The surface our binder covers is a largely hydrophobic patch on a glycolipid transfer protein domain-containing protein from the grasses, Poaceae. A helical stretch presents tryptophan, isoleucine and alanine side chains, with lysines alongside, and a neighboring loop and helix complete the site.

Here is the target: MVERERDEREPIALTGGGGQLQQGGASGPGTEEDDDRDGEERDRDAGDEVEEEKDRGGVEEWSEIRLAIAELSPAQLTKHRGCGCSCGRVGGGDGKPVASSPPTLPFLALSHLLLRVLDKIGPTMAVLRLDVQRNIERLQELYLLDPAKYSTLTEIVEKEVTEGTARKVDSCARAVLWLARSMDFAIALLQRLEEDSDLAQLVEAAYEVSLKPWHGWISSAACKIALKLIPEKKIFTSMFLGMGQDCSTLKDEIEKLASLLGPLLDDIHSMMAKFRLDRLKST

And here is our starting design, a helical minibinder of 86 residues: MNAGIALLEFIYNRAIREGDQEAILDIFEIAYDALSEGAAGDPELAEERENIKRRIEGYKEHPEQANELFDAIIRLMRRLAARSAQ

Computed backbone of the complex, before any changes:
């Protein structure tokens, strides 16, 4: 029996405070299960609703890829975009390129999905998982102090820039940067899964284009060693399929995820570049 | 805390717990190659690097020295990292 290490820090979208779903802790995958014509108004009982949500077409059994696609839906991003006080005045959004305000809550939800992926790769990713987890905790702690004020990553980063703390080792700005880079890595890896190489080779290739430029030689050496301990690709790929899915569906889902997540990551990197925080190296 | 060193320590301790002699040797060889590239041409460290190289080459005959050898590698990595941070 595999005891899956639960992320003790529940995803923001599923918080016990009802999260975005209900105060009853219902799930919020952002699929048509939320549909406002859900006629299932009676699905509110916390225990039963949680179980019914779990039974609702296997949303819990959705791969992390499908869950990420749902989190990136236009409805979900709009719901959590949040308006900084003055950003309600917009010159963009009408076809003009605009430095977008990446929403904090969806970004945290995506980051929790990244943790679940790292858990599937196995214990060799324990240190990377710890770094990701610490970055999530840092951002989540700040967000929960004032969700309206910190509804976008830009507000969080601006706060630290104004305070002169954005470059510190444990800043939220560094957390945003490293989480975004980790997502760059995840996308690069997923897009390579169809190649005819073993998983270690694919992970190494993804690492080289995403994380390695920002790592020192010790971290690079450690990652090279960790690659020898990665499970076989077939086992890894099956974990993303969920129960009963096939590889052709996975390829389509990866392409869709990349098309949705890529622009968000570009926006985050552009935002960090405006603050001159986009080139920070490993801590 | 250097994240790379933390990762190396985690992987090494796991290999030791599992008795995985091939993983331990791989760790030593890859770490040494990285040290050699980072310290190339540094005469102050040449003697320490050569000592580590000899101990890696003799590891199969002296597996009880694994922890001491790993510690020596990590200490040299930290010294090289400190120089680079200046």

Every structure and every effect on binding we discuss is computed; none is measured. Residues numbered above 100 belong to the target, and the others to the binder unless I say otherwise. Each mutant is made from, and compared with, the best design so far, which we call the parent.

We begin with I27→V + M77→Q. I27, on helix 2, rests against the target's I225, while M77, on helix 4, meets W217 and I218. This mutant scores far below the parent, and it cannot be placed on the target with confidence. Shortening one hydrophobic side chain and making another polar probably undermines the packing, though we cannot apportion the loss.

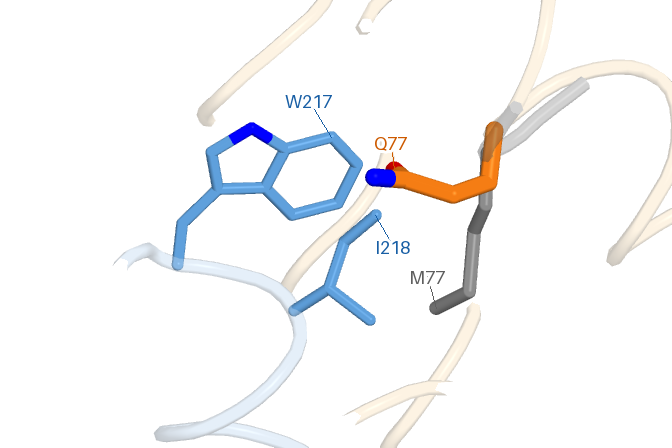
M77→Q laid onto the parent's pose beside W217 and I218, with the old side chain gray, the new one orange and target residues blue. Here and below, any dashes link polar atoms that lie close in one sampled model; some don't hold up in repeat predictions, and the text doesn't count them.

Now take A34→Q, on helix 2, where the alanine lies against W217. The mutation is computed to be unfavorable. Again no reliable pose emerges, so I can only suggest that a long, polar glutamine fits poorly where a methyl group meets the indole ring.

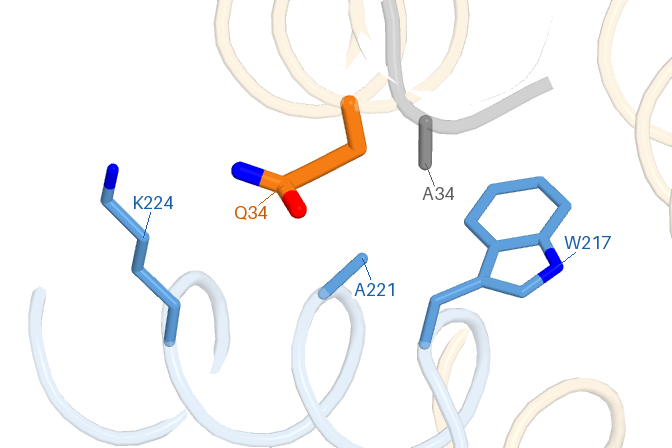
A34→Q with target residues W217, A221 and K224.

Over on helix 1, we have L7→F + F10→L. L7 touches V127, A222 and C223, and F10 covers P123, A126 and V127. The pair scores about level with the parent, which we keep. F7 spreads onto A126, I225 and A226, while L10 only grazes A126. The binder also moves, taking L8 off A222 and I11 off I225 and A226, so gains and losses may cancel.

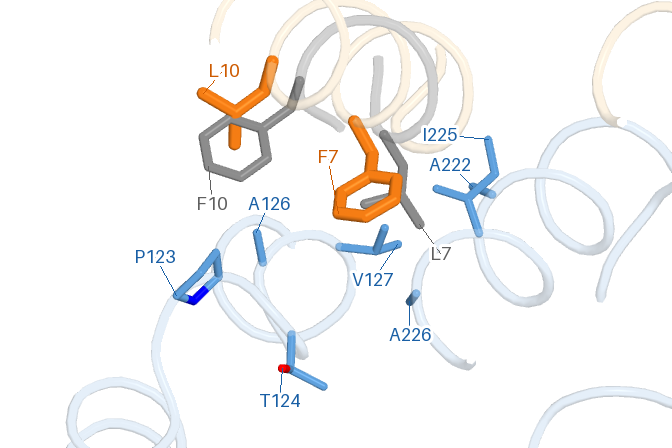
L7→F + F10→L among target residues including P123, A126, V127, A222, I225 and A226.

What about A23→F? This helix 2 alanine has no lasting contact with the target. The mutant scores above the parent and takes its place. The new ring lies on I225 and L229, and covering that hydrophobic surface appears to outweigh the packing lost between D26 and K228.

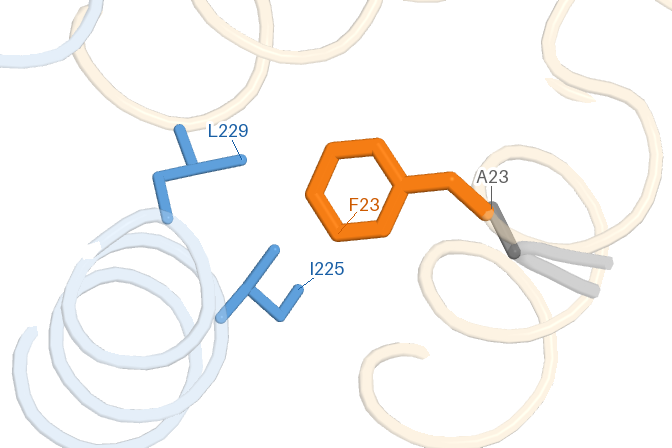
A23→F with target residues I225 and L229.

With F23 in place, consider F10→S. In this parent, the ring at position 10 leans on V127. The mutation is computed to be favorable, and we carry it forward. Serine hardly reaches V127, but the binder resettles, and the backbone of G4 gains a hydrogen bond to S219. Perhaps removing a bulky ring lets helix 1 sit better: a side chain can touch the target without helping overall.

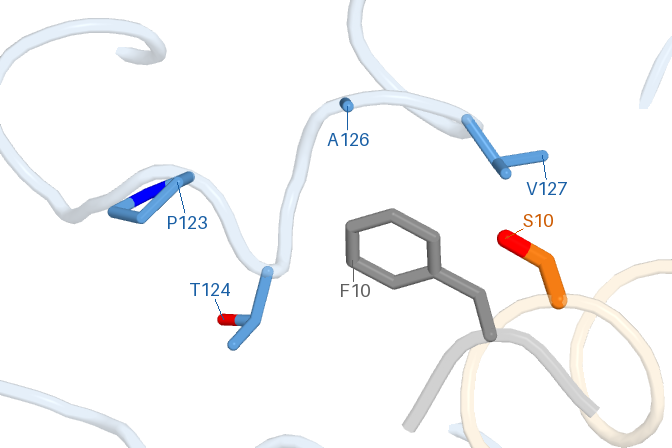
F10→S with target residues P123, T124, A126 and V127.

L80→W changes a helix 4 leucine that sits against W217. The computed effect is roughly neutral, so leucine stays. The pose adjusts and tryptophan meets the same partner, apparently gaining nothing from its extra surface.

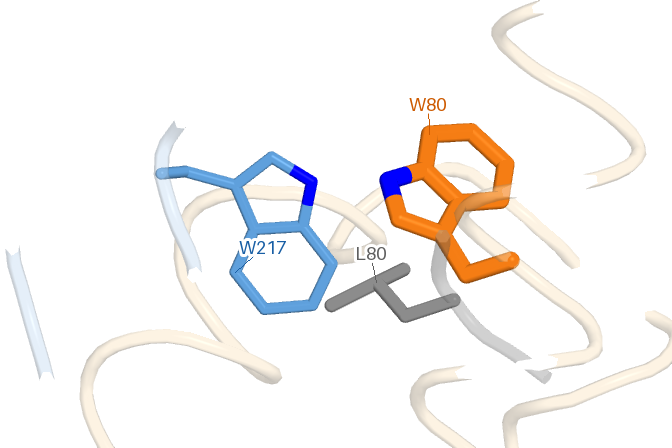
L80→W beside target residue W217.

On helix 3, L45→D replaces a leucine that makes no regular contact with the target. This mutant scores much like the parent and is set aside. Although the binder shifts, aspartate also stays off the interface, which probably explains why the added charge matters so little.

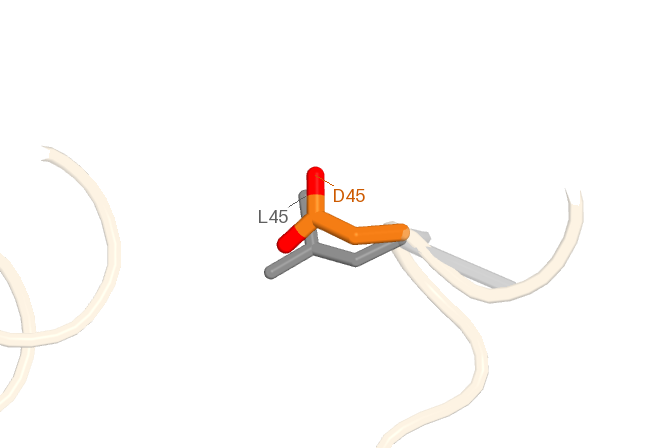
L45→D, with the parent laid onto the new pose and no target residue near enough to draw.

Back on helix 1, I11→W replaces an isoleucine lying on I225 and A226. We see essentially no computed change, and keep isoleucine. Tryptophan retains those partners, reaches T124 and L229, and hydrogen-bonds to the backbone of A222, while I30 meets A221 in the altered pose. The contacts do not explain why all this brings no benefit.

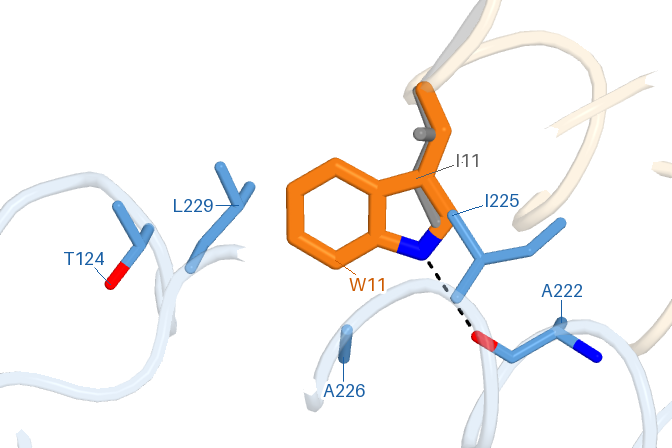
I11→W with target residues T124, A222, I225, A226 and L229, the parent laid onto the new pose.

Next comes A3→V + G38→A. A3, on helix 1, only brushes S219, S282 and T283, and G38, on helix 2, has no consistent partner. Together the mutations score above the parent, and both are kept. A38 now rests on W217, while V3 lightly touches V127 and D131. As the binder moves, A6 gains V127, L8 gains I225 and I11 gains L229; the G4 hydrogen bond goes, and L7 leaves V127. Alanine offers the indole a methyl group and generally stabilizes a helix relative to glycine. That is a plausible reason, but neither mutation is tested alone.

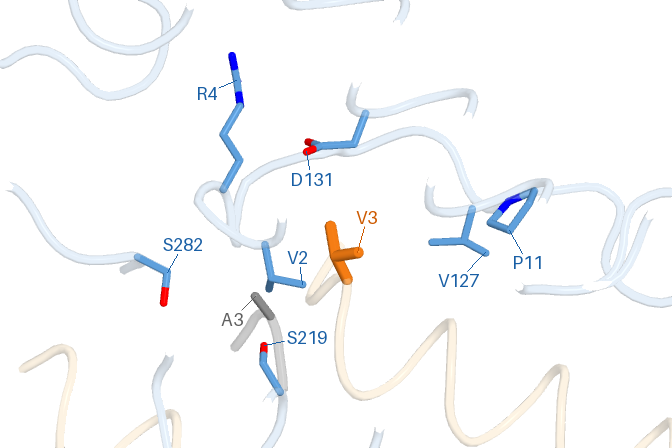
A3→V with target residues including V127, D131, S219 and S282.

F23→Y adds a hydroxyl to a ring that now contacts I225, K228 and L229. It is computed to be strongly unfavorable. Tyrosine keeps those neighbors and hydrogen-bonds to the backbone of I225, but the pose changes. L8 and I11 both lose I225 and A6 loses V127, although I11 picks up A222 and I30 picks up K228. My reading is that accommodating the hydroxyl disturbs helix 1 packing worth more than the new bond.

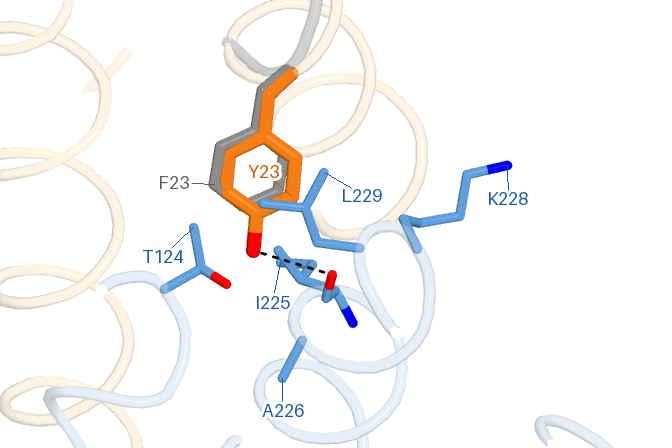
F23→Y with target residues T124, I225, A226, K228 and L229, the parent laid onto the new pose.

With A38→L, we enlarge the alanine that rests on W217. The mutant scores below the parent. Leucine still meets W217, but from a shifted pose, which suggests that this spot accommodates a methyl group more easily than a branched chain.

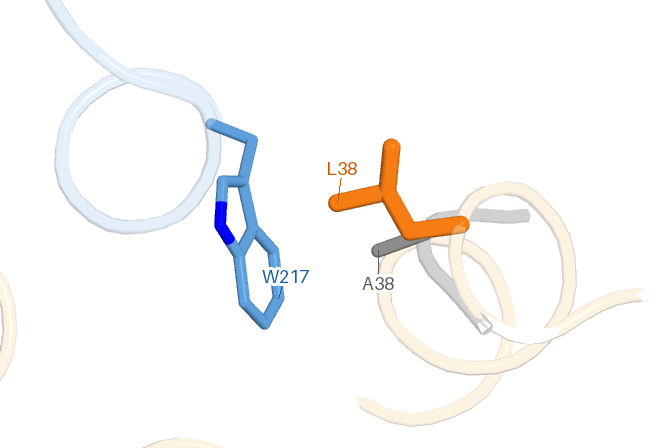
A38→L beside target residue W217, the parent laid onto the new pose.

At the binder's N terminus, M1→D replaces a loop methionine that touches the target's P11. This mutation is computed to be unfavorable. In the new pose, aspartate contacts I218 and hydrogen-bonds to S219, including its backbone, and to S282. Those bonds may not repay the loss of a nonpolar contact and the cost of stripping water from a charge.

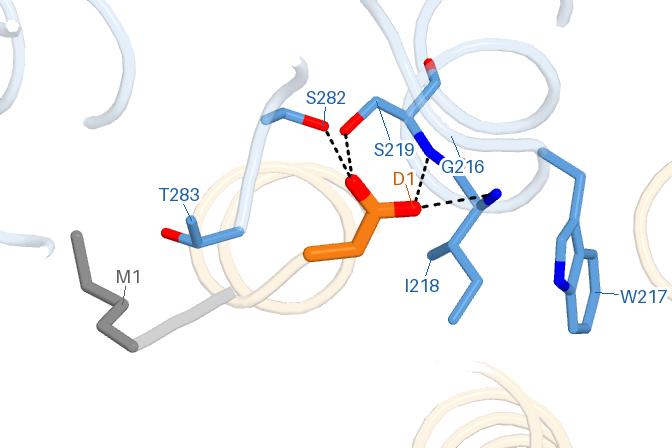
M1→D with target residues including I218, S219 and S282, the parent laid onto the new pose.

M1→S exchanges the same methionine, still on the target's P11, for something small and uncharged. It scores below the parent. Serine finds no stable partner, and as the binder shifts, L7 regains V127 while A6 loses it and I11 leaves L229. Both polar replacements fare worse, so methionine's hydrophobic reach seems useful, and charge alone cannot be the explanation.

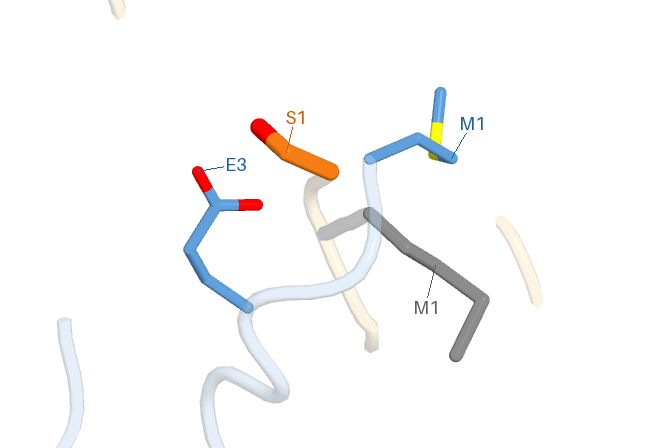
Binder M1→S with the target's own M1 and E3, the parent laid onto the new pose.

Now consider S10→M + I11→W. S10 just skims T124, and I11 lies across I225, A226 and L229. The combination scores far below the parent. M10 scarcely touches V127, while W11 keeps the isoleucine's partners and again bonds to the backbone of A222. The binder repositions, bringing V3 onto the target's I12, D26 onto K228 and I30 onto A221. But A6 leaves V127, L8 leaves I225, and R14 loses its hydrogen bond to T124. Renewed bulk at position 10 is a reasonable suspect, since I11→W alone is neutral, though that result comes from a different parent.

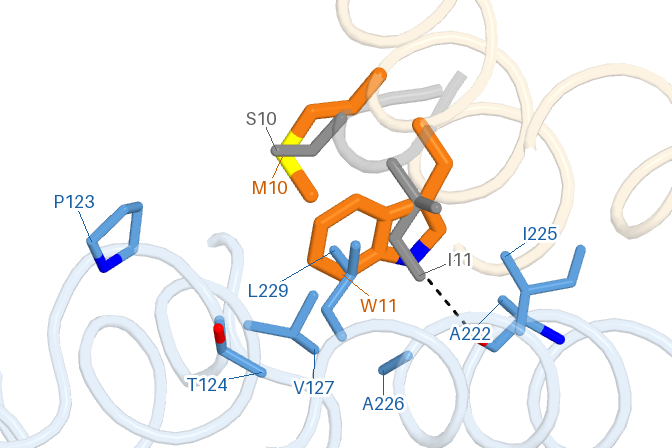
S10→M + I11→W with target residues including T124, V127, A222, I225, A226 and L229.

L8→I moves the branch point of a helix 1 side chain that contacts A222 and I225. The mutation is computed to be favorable, giving us a new parent. Isoleucine has the same partners in an adjusted pose. Its shape may fit them more closely, but the contacts alone do not tell us.

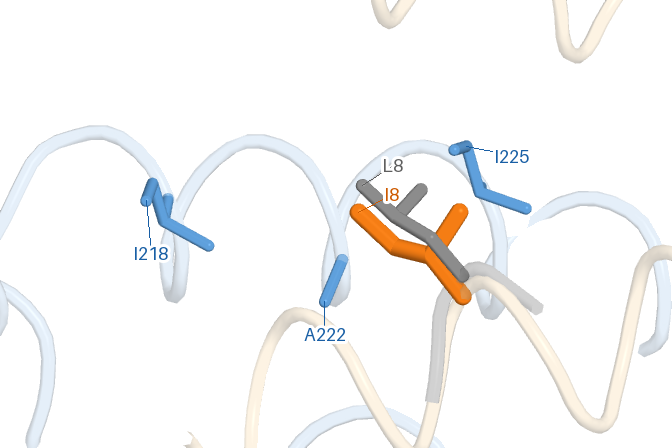
L8→I with target residues I218, A222 and I225.

On helix 2, L35→E puts a charge where leucine touches W217. The mutant scores about even with the parent, and we retain leucine. Glutamate also lies against W217, perhaps using its methylene groups while the carboxylate stays in water.

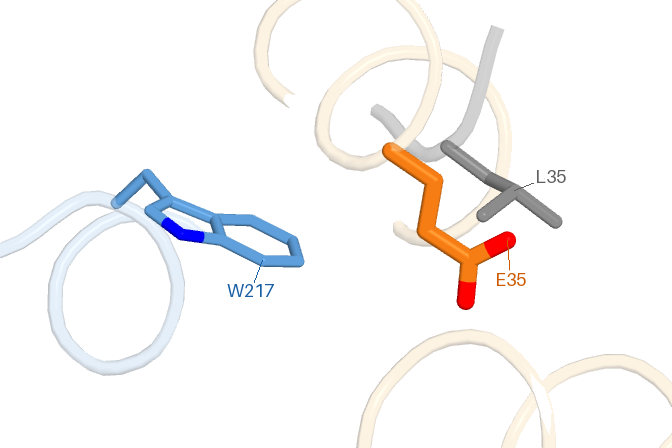
L35→E beside target residue W217.

Then there is V3→H + I11→F. V3 makes glancing contact with V127, L128 and D131, while I11 sits on I225, A226 and L229. The pair is computed to be unfavorable. H3 only brushes D131 and R134, and F11 keeps the isoleucine's partners. In the changed pose, L7 trades L128 for V127 and I30 gains A221, but A6 leaves V127 and S10 loses a hydrogen bond to the backbone of T124. The larger side chains may displace helix 1, though we cannot say which is responsible.

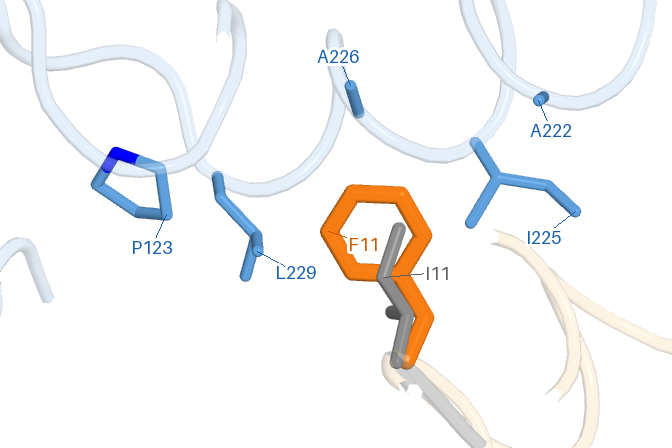
I11→F with target residues P123, A222, I225, A226 and L229, the parent laid onto the new pose.

The best design of the series therefore carries A3→V + L8→I + F10→S + A23→F + G38→A. It scores far above the start, and its interface is predicted with confidence.

Here is its sequence: MNVGIALIESIYNRAIREGDQEFILDIFEIAYDALSEAAAGDPELAEERENIKRRIEGYKEHPEQANELFDAIIRLMRRLAARSAQ

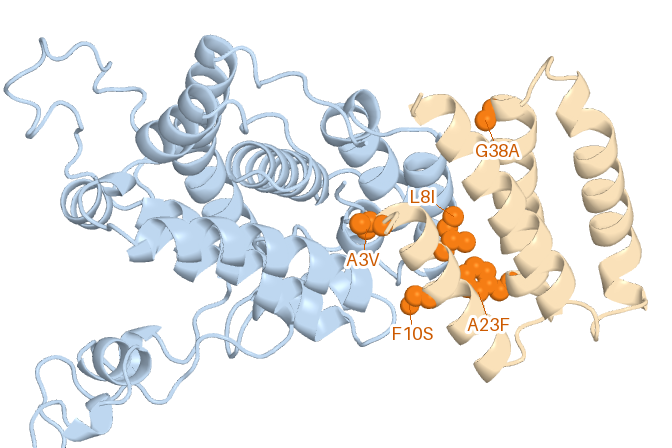
The final complex, with the target pale blue, the binder pale orange and side chains that differ from the start as orange spheres.

So what does this target want from a binder? The predictions favor hydrophobic cover along its helix from W217 to L229. Around W217, they prefer alanine at binder positions 34 and 38, accompanied by L35, M77 and L80, with glutamate tolerated at 35 and tryptophan at 80. I5 meets I218, and isoleucines at 8, 11, 27 and 30 gather around I225. Toward L229, they favor phenylalanine at 23, beside a salt bridge from D26 to K228. On the neighboring surface, A6 and L7 cover V127 and L128, while a small serine at 10 joins R14 in hydrogen-bonding to T124.

The predictions argue against tyrosine at 23, glutamine at 34, leucine at 38, polar replacements for the binder's M1, combining V27 with Q77, and probably bulk at 10. An added contact or hydrogen bond is no guarantee of better predicted binding here, so judge each mutation by what happens across the whole interface.